User: The target is YtoQ, an uncharacterized Bacillus subtilis protein: MEFIVYLAGEIHSNWREEIKEKTKSLKLPITFVGPMENHDRSDNIGEEIMGVQPNAVLKDDKASDINNFRTAVLMNKADFVIALFGEKYKQWNTAMDASYAIAKGKPLIIIRPESLHHPLKELSNKANITVETVNQAIKALSYLFETE

The starting nanobody is: EVKLVESGGGLVQPGGSLRLSCAASGRIFRILAMGWYRQTPGKQRDLVAGIFLLGITMYGDSVKGRFTISRDNTKNTVYLQMNSLKPEDTAVYYCAAQIQYSDGYATREYWGQGTQVTVSS

The predicted pose of the binder on its target:
């Protein structure tokens, strides 16, 4: 049985690679999906598919449409969501993704530093699990597949 | 096609109150997130408050307990009640929203023009 897991969160660290590598070494039946991490790819995809646009606004609109389509498909296919909060700008987008997961009844693991306990209290109260590290999240995933 | 219209900024004494509002209009299927960021010169934009699906709220540490975000879904409007204002709250406040324009998760980010809040002694 293979699960699809959406990884929501900041893109400035290697946390996605860390979780992918560790789940692979544990042979957990999980495929991870998430946003396009290559900014040049995501910024230029509209023109690549639909041709050069007459101005920057239309270029951004076309890229946004295609990236939003990608997110809609991947998030809706996910069996559950892991949302990692950093201490800076990504809180908004990650909070939106986490609240969407909760609203759609998808199980949710929140990974956040202790310093974000207060700002994320409402989200954490509605999530299934809140942990502080990737390793703790991986332990929860290992337990999910434990048959004994 | 979607517009965010802000109001309520201005000059206030320390300890005073202001109420910001932000109304979203245009082609809207569902608002996934709405709220405010603020920016002072030479600094990055900081999250002030956000309201999400199911009425879930999130506040920046420096404003928690003093600011309250609320929403009127019938008007696609959010309000920020700002109490016990401090000189440190002086900033340009930007309304931000993530708005779904069709059934699905496809969203687009919108920003208001910004409104100045000045708290001076």
């Amino acid at each position: 049985m293979e699960f699809i897991v959406y990884l929501a969160g900041e893109i400035h660290s290697n946390w996605r690679e860390e979780i992918k590598e560790k789940t692979k070494s544990l042979k957990l039946p999980i495929t991870f999906v998430g946003p396009m991490e290559n900014h040049d790819r995501s910024d230029n995809i509209g023109e690549e598919i639909m041709g050069v646009q007459p101005n920057a606004v239309l270029k951004d609109d076309k890229a946004s449409d295609i990236n939003n389509f990608r997110t809609a498909v991947l998030m809706n296919k996910a069996d559950f969501v892991i949302a990692l909060f950093g201490e800076k700008y990504k809180q908004w987008n990650t909070a939106m993704d986490a609240s969407y997961a909760i609203a759609k009844g998808k199980p949710l693991i929140i990974i956040r530093p202790e310093s974000l306990h207060h700002p994320l209290k409402e989200l954490s109260n509605k999530a299934n699990i809140t942990v502080e590290t990737v390793n703790q999240a991986i332990k929860a995933l290992s337990y999910l597949f434990e048959t004994e | 096609e979607v517009k965010l219209v802000e109001s309520g900024g201005g000059l206030v004494q320390p300890g005073g109150s202001l109420r910001l509002s932000c109304a979203a209009s245009g082609r809207i299927f569902r608002i996934l997130a709405m709220g405010w960021y603020r920016q002072t010169p030479g600094k990055q934009r900081d999250l002030v408050a956000g309201i999400f699906l199911l009425g879930i709220t999130m506040y920046g540490d420096s404003v928690k307990g003093r600011f309250t975000i609320s929403r009127d879904n019938t008007k696609n409007t959010v309000y920020l009640q700002m109490n016990s204002l401090k000189p440190e709250d002086t900033a340009v406040y930007y309304c931000a929203a993530q708005i779904q324009y069709s059934d699905g998760y496809a969203t687009r980010e919108y920003w208001g023009q910004g409104t100045q809040v000045t708290v001076s002694s």

Expert: Every structure and binding effect described here is computed, not measured.

User: What does the nanobody mutation Y59->W in CDR2 do?

Expert: It is predicted to improve binding, and this mutant becomes the reference. The tyrosine only grazes target P119, while the larger tryptophan also brushes target Y89. Nanobody T57 gains packing on target E122, and nanobody K64 loses a hydrogen bond to the target's H118 backbone. These small shifts do not clearly explain the gain.

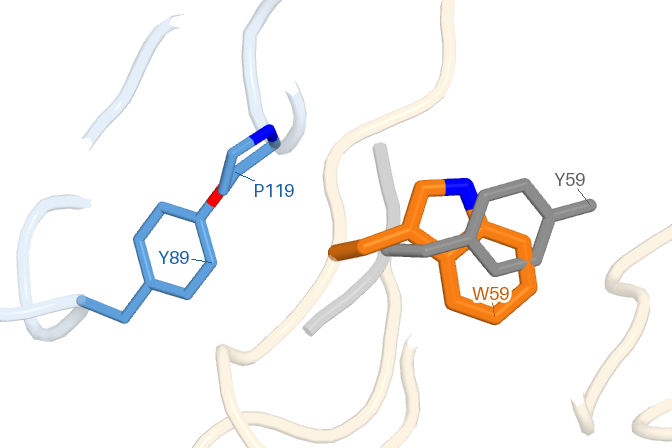
Y59->W beside target Y89 and P119, with the old side chain gray, the new one orange and target residues blue. In every panel, a dashed line is a polar contact in that particular model; the discussion ignores those that don't recur across predictions.

User: And T107->N in CDR3?

Expert: Predicted binding is improved, so the mutation is carried forward. Both residues form a backbone hydrogen bond with target N68, leaving asparagine's advantage unexplained by the contacts.

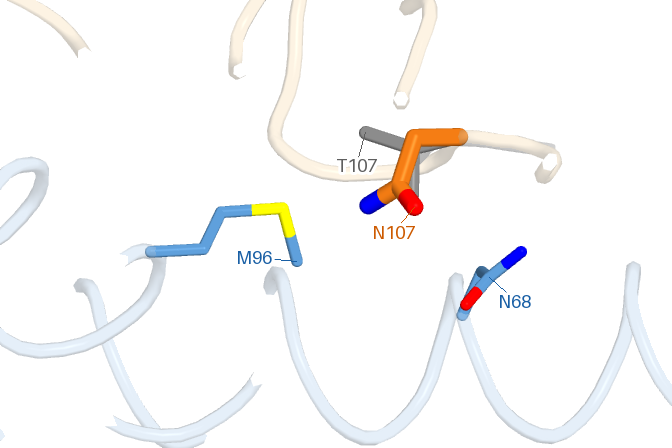
T107->N with target N68 and M96.

User: What about G35->F in CDR1?

Expert: Predicted binding is about unchanged, and the reference stays. Phenylalanine packs against target W92, which glycine hardly reaches, but nanobody A33 and Y37 lose their packing on that tryptophan. The new ring seems to replace its neighbors' contribution rather than add to it.

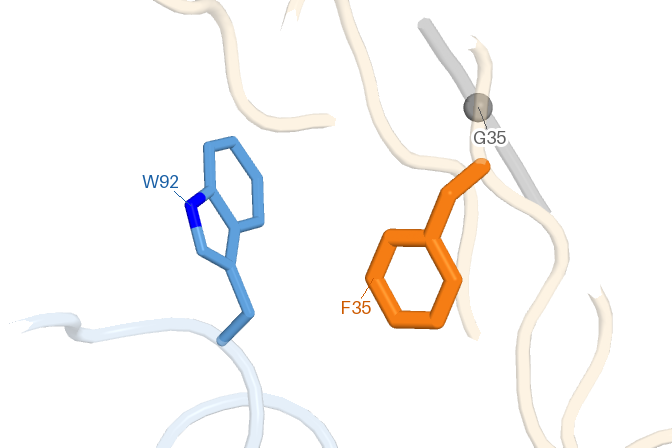
G35->F with target W92.

User: How does G104->T + A106->L in CDR3 fare?

Expert: It is about level by the score and is not kept. Leucine rests against target N68, F69 and A72, where alanine only skims N68 and A72, and threonine adds a light touch on target Y100. Elsewhere, nanobody T57 and M58 lose packing on target E122 and Q91 respectively, so gains and losses may cancel.

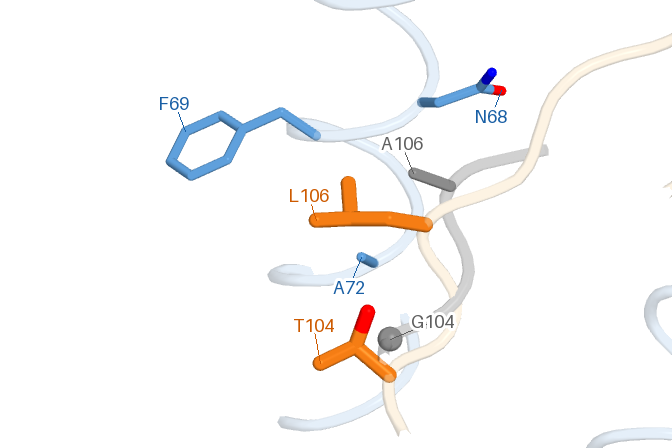
G104->T + A106->L with target N68, F69 and A72.

User: And S102->G + N107->S, in the same loop?

Expert: Expected affinity stays about the same, so the reference stands. Position 102 has no stable target contact with either residue. Serine at 107 keeps the backbone bond to target N68 and adds hydrogen bonds to target S64 and N68. Lost packing, including nanobody L32 against target M96, may offset these.

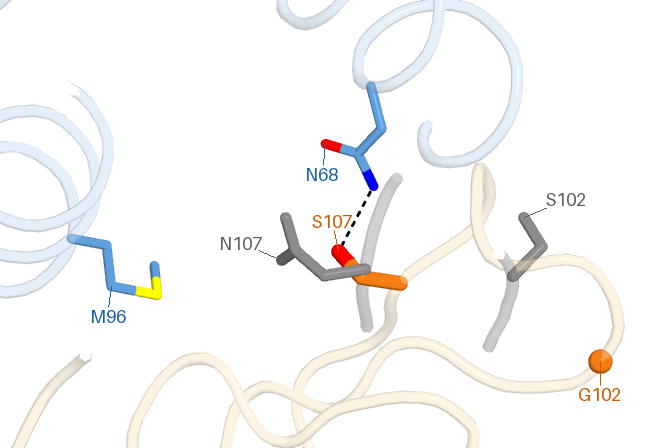
S102->G + N107->S with target N68 and M96.

User: What happens with A33->G in CDR1?

Expert: It is predicted to weaken binding and is dropped. Alanine's methyl group sits against target W92 and M96, whereas glycine scarcely meets either. Nanobody L32 and L47 also lose their packing on this patch. Even a methyl appears to matter on this hydrophobic surface.

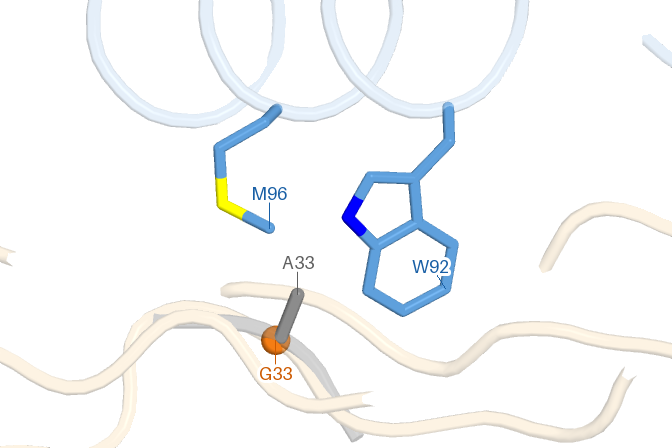
A33->G with target W92 and M96.

User: What about combining S102->G + G104->T?

Expert: This pair is expected to enhance affinity and becomes the reference. Position 102 still makes no lasting contact, while threonine, unlike the glycine it replaces, brushes target A72 and Y100. Nanobody D103 gains a salt bridge with target K104, and nanobody L32 packs against target Y100. Moving the flexible glycine may let the loop settle differently, but neither mutation can be credited alone.

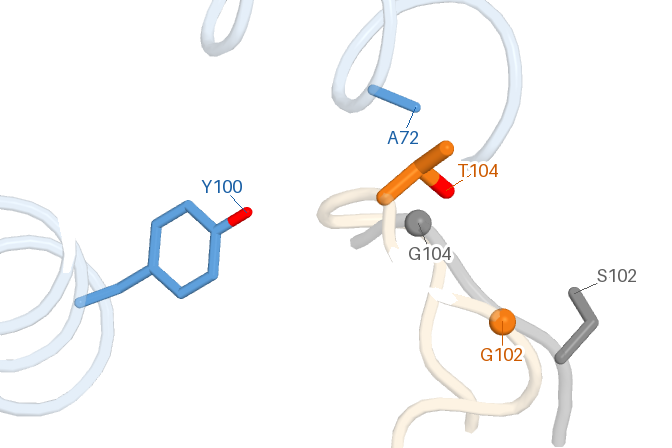
S102->G + G104->T with target A72 and Y100.

User: And A33->G + N107->S?

Expert: Predicted binding is greatly reduced, and neither is kept. Glycine gives up alanine's packing on target W92 and M96, retaining only a faint touch on W92, and nanobody L47 loses its hold there too. Serine preserves the backbone bond to target N68. The loosened hydrophobic patch is a plausible cause, though both mutations may contribute.

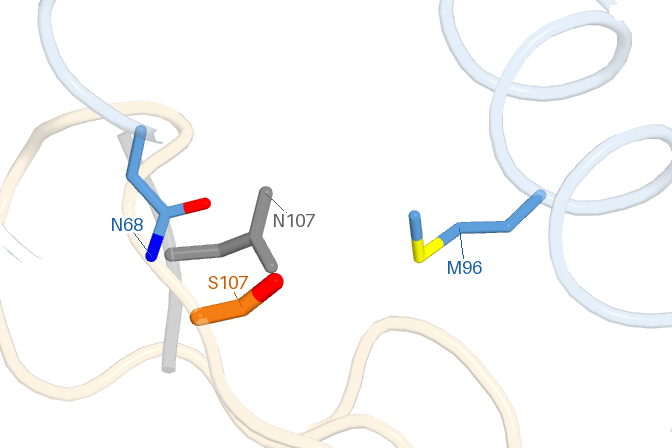
The N107->S site of this mutant, with target N68 and M96.

User: What does Y105->I in CDR3 do?

Expert: It is predicted to impair binding, so tyrosine stays. In the reference, the tyrosine lies against target T71, M75, D97 and Y100 and hydrogen-bonds to both the side chain and backbone of D97. Isoleucine instead meets target F69 and A72, and the salt bridge to target K104 disappears. The site seems to suit a long aromatic side chain with a polar tip.

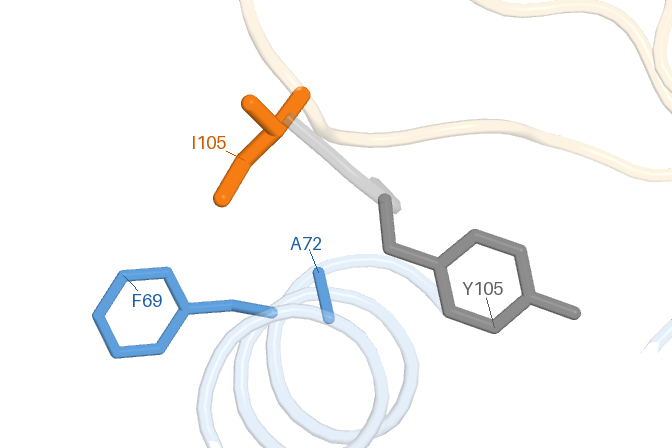
Y105->I with target F69 and A72, the old nanobody overlaid on the new pose.

User: How about M58->Y in CDR2?

Expert: This mutant is far inferior by the score and is discarded. Tyrosine retains methionine's packing on target Q91 and A95 and adds L120, so its own contacts do not explain the drop. However, nanobody L53 and Q98 lose packing on target S99 and W92 respectively. A rigid ring may disturb a fit that flexible methionine allows.

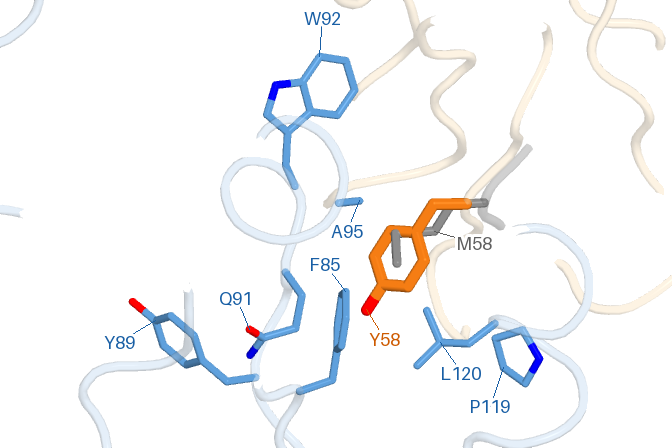
M58->Y among target residues including Q91, W92, A95 and L120.

User: And A106->P?

Expert: It is expected to reduce affinity, so alanine remains. Proline replaces light contacts with packing on target T71 and a backbone hydrogen bond to target N68. Yet nanobody L32 and A33 lose packing on target Y100 and M96 respectively. Proline's constrained backbone may shift the nanobody at CDR1's expense.

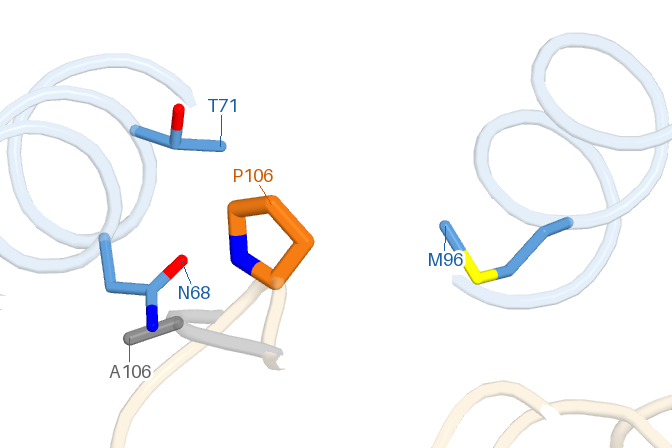
A106->P with target N68, T71 and M96, the old nanobody overlaid on the new pose.

User: What about A106->I + R108->H in CDR3?

Expert: Predicted binding is reduced, and the reference holds. Isoleucine packs against target N68 and F69, where alanine has little or no contact. Histidine packs against and hydrogen-bonds to target D65, but arginine's salt bridges to target D61 and D65 are gone. Mostly neutral histidine probably suits this acidic patch less well, although its effect is not isolated.

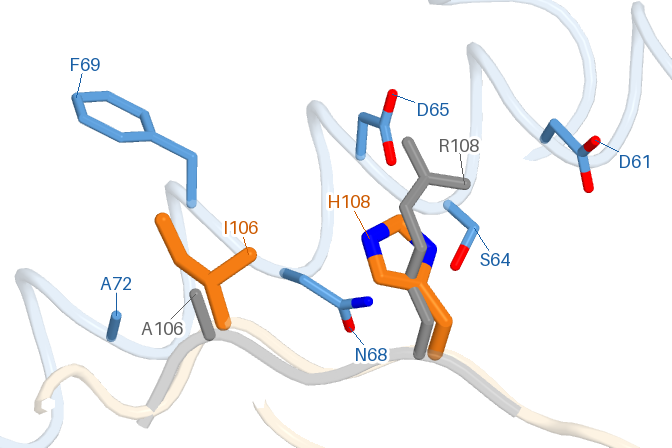
A106->I + R108->H with target residues including D61, D65, N68 and F69.

User: How does F52->Y + L53->I in CDR2 fare?

Expert: It is predicted to weaken binding sharply and is not adopted. In the reference, phenylalanine covers target W92, A95 and M96, and leucine lies against target S99, Y100 and A103. The mutant cannot be placed reliably, so its contacts are unknown. An added hydroxyl or altered branching might spoil a close hydrophobic fit, but that is conjecture.

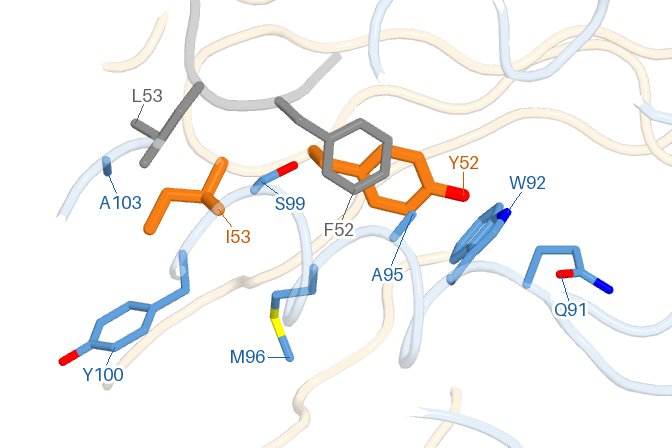
F52->Y + L53->I with target residues including W92, M96, S99 and Y100.

User: And N107->S by itself?

Expert: It is inferior by the score, so asparagine stays. The backbone bond to target N68 persists, but nanobody L32, L53 and Q98 lose packing on target Y100, S99 and W92 respectively. New CDR2 contacts apparently do not compensate. Serine may therefore share in the predicted loss from A33->G + N107->S.

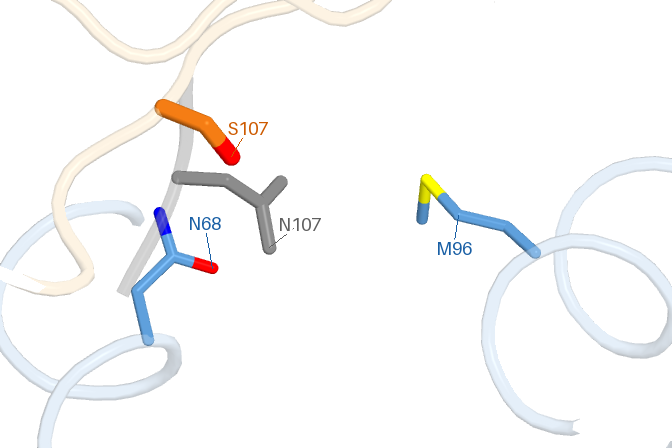
N107->S with target N68 and M96.

User: What does T57->K + N107->W, spanning CDR2 and CDR3, do?

Expert: It is predicted to strengthen binding and becomes the reference. Lysine keeps the backbone hydrogen bond to target E122 and trades threonine's side-chain bond for packing on that residue. Tryptophan keeps the backbone bond to target N68 and adds packing on target M96. Nanobody Q98 gains a hydrogen bond to target W92, while nanobody D103 loses its salt bridge. Fuller burial of M96 may help, but the two mutations' effects cannot be separated.

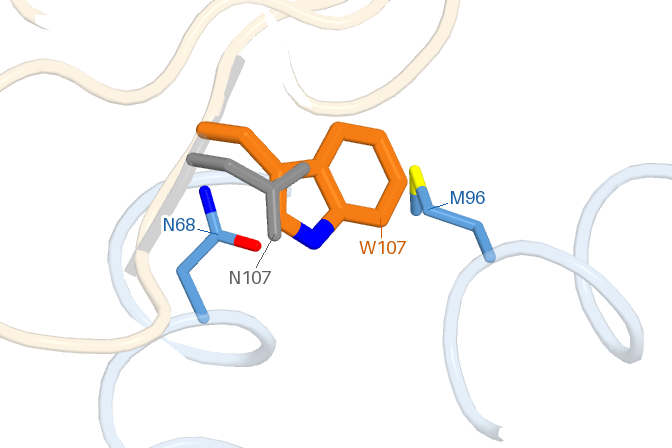
The N107->W site of this mutant, with target N68 and M96.

User: Which design is best overall?

Expert: The current reference, T57->K + Y59->W + S102->G + G104->T + T107->W relative to the start, is predicted to bind far better than the starting nanobody, with a confidently modelled interface. Its sequence is: EVKLVESGGGLVQPGGSLRLSCAASGRIFRILAMGWYRQTPGKQRDLVAGIFLLGIKMWGDSVKGRFTISRDNTKNTVYLQMNSLKPEDTAVYYCAAQIQYGDTYAWREYWGQGTQVTVSS

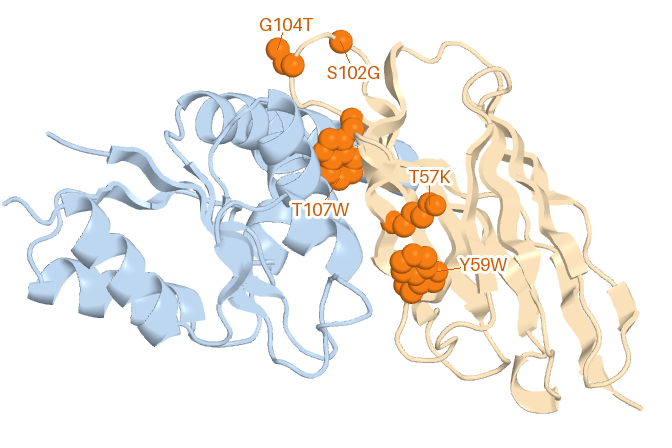
The final complex, with the target pale blue, the nanobody pale orange and side chains that differ from the start as orange spheres.

User: What does this target want from a binder?

Expert: The predictions favor close, mostly hydrophobic cover of target W92 and M96, supplied by nanobody L32, A33, Y37, L47, F52, Q98 and W107. Aliphatic L53, L54 and I56 and flexible M58 in CDR2 extend that cover along the target's helices, and tryptophan is preferred to tyrosine at nanobody position 59.

Around this core, they favor polar anchors: nanobody Y105 bonding to target D97, a positive side chain at nanobody 108 facing target D61 and D65, and backbone hydrogen bonds from nanobody 57 and 107 to target E122 and N68. In the nanobody, G102 with T104, and K57 with W107, are supported only as pairs.

They disfavor glycine at nanobody position 33, tyrosine at 58, isoleucine at 105, proline at 106 and serine at 107, along with F52->Y + L53->I and A106->I + R108->H. Extra bulk at 35 or 106 brings no predicted gain in these mutants, suggesting that a new contact is worth little when it costs existing ones.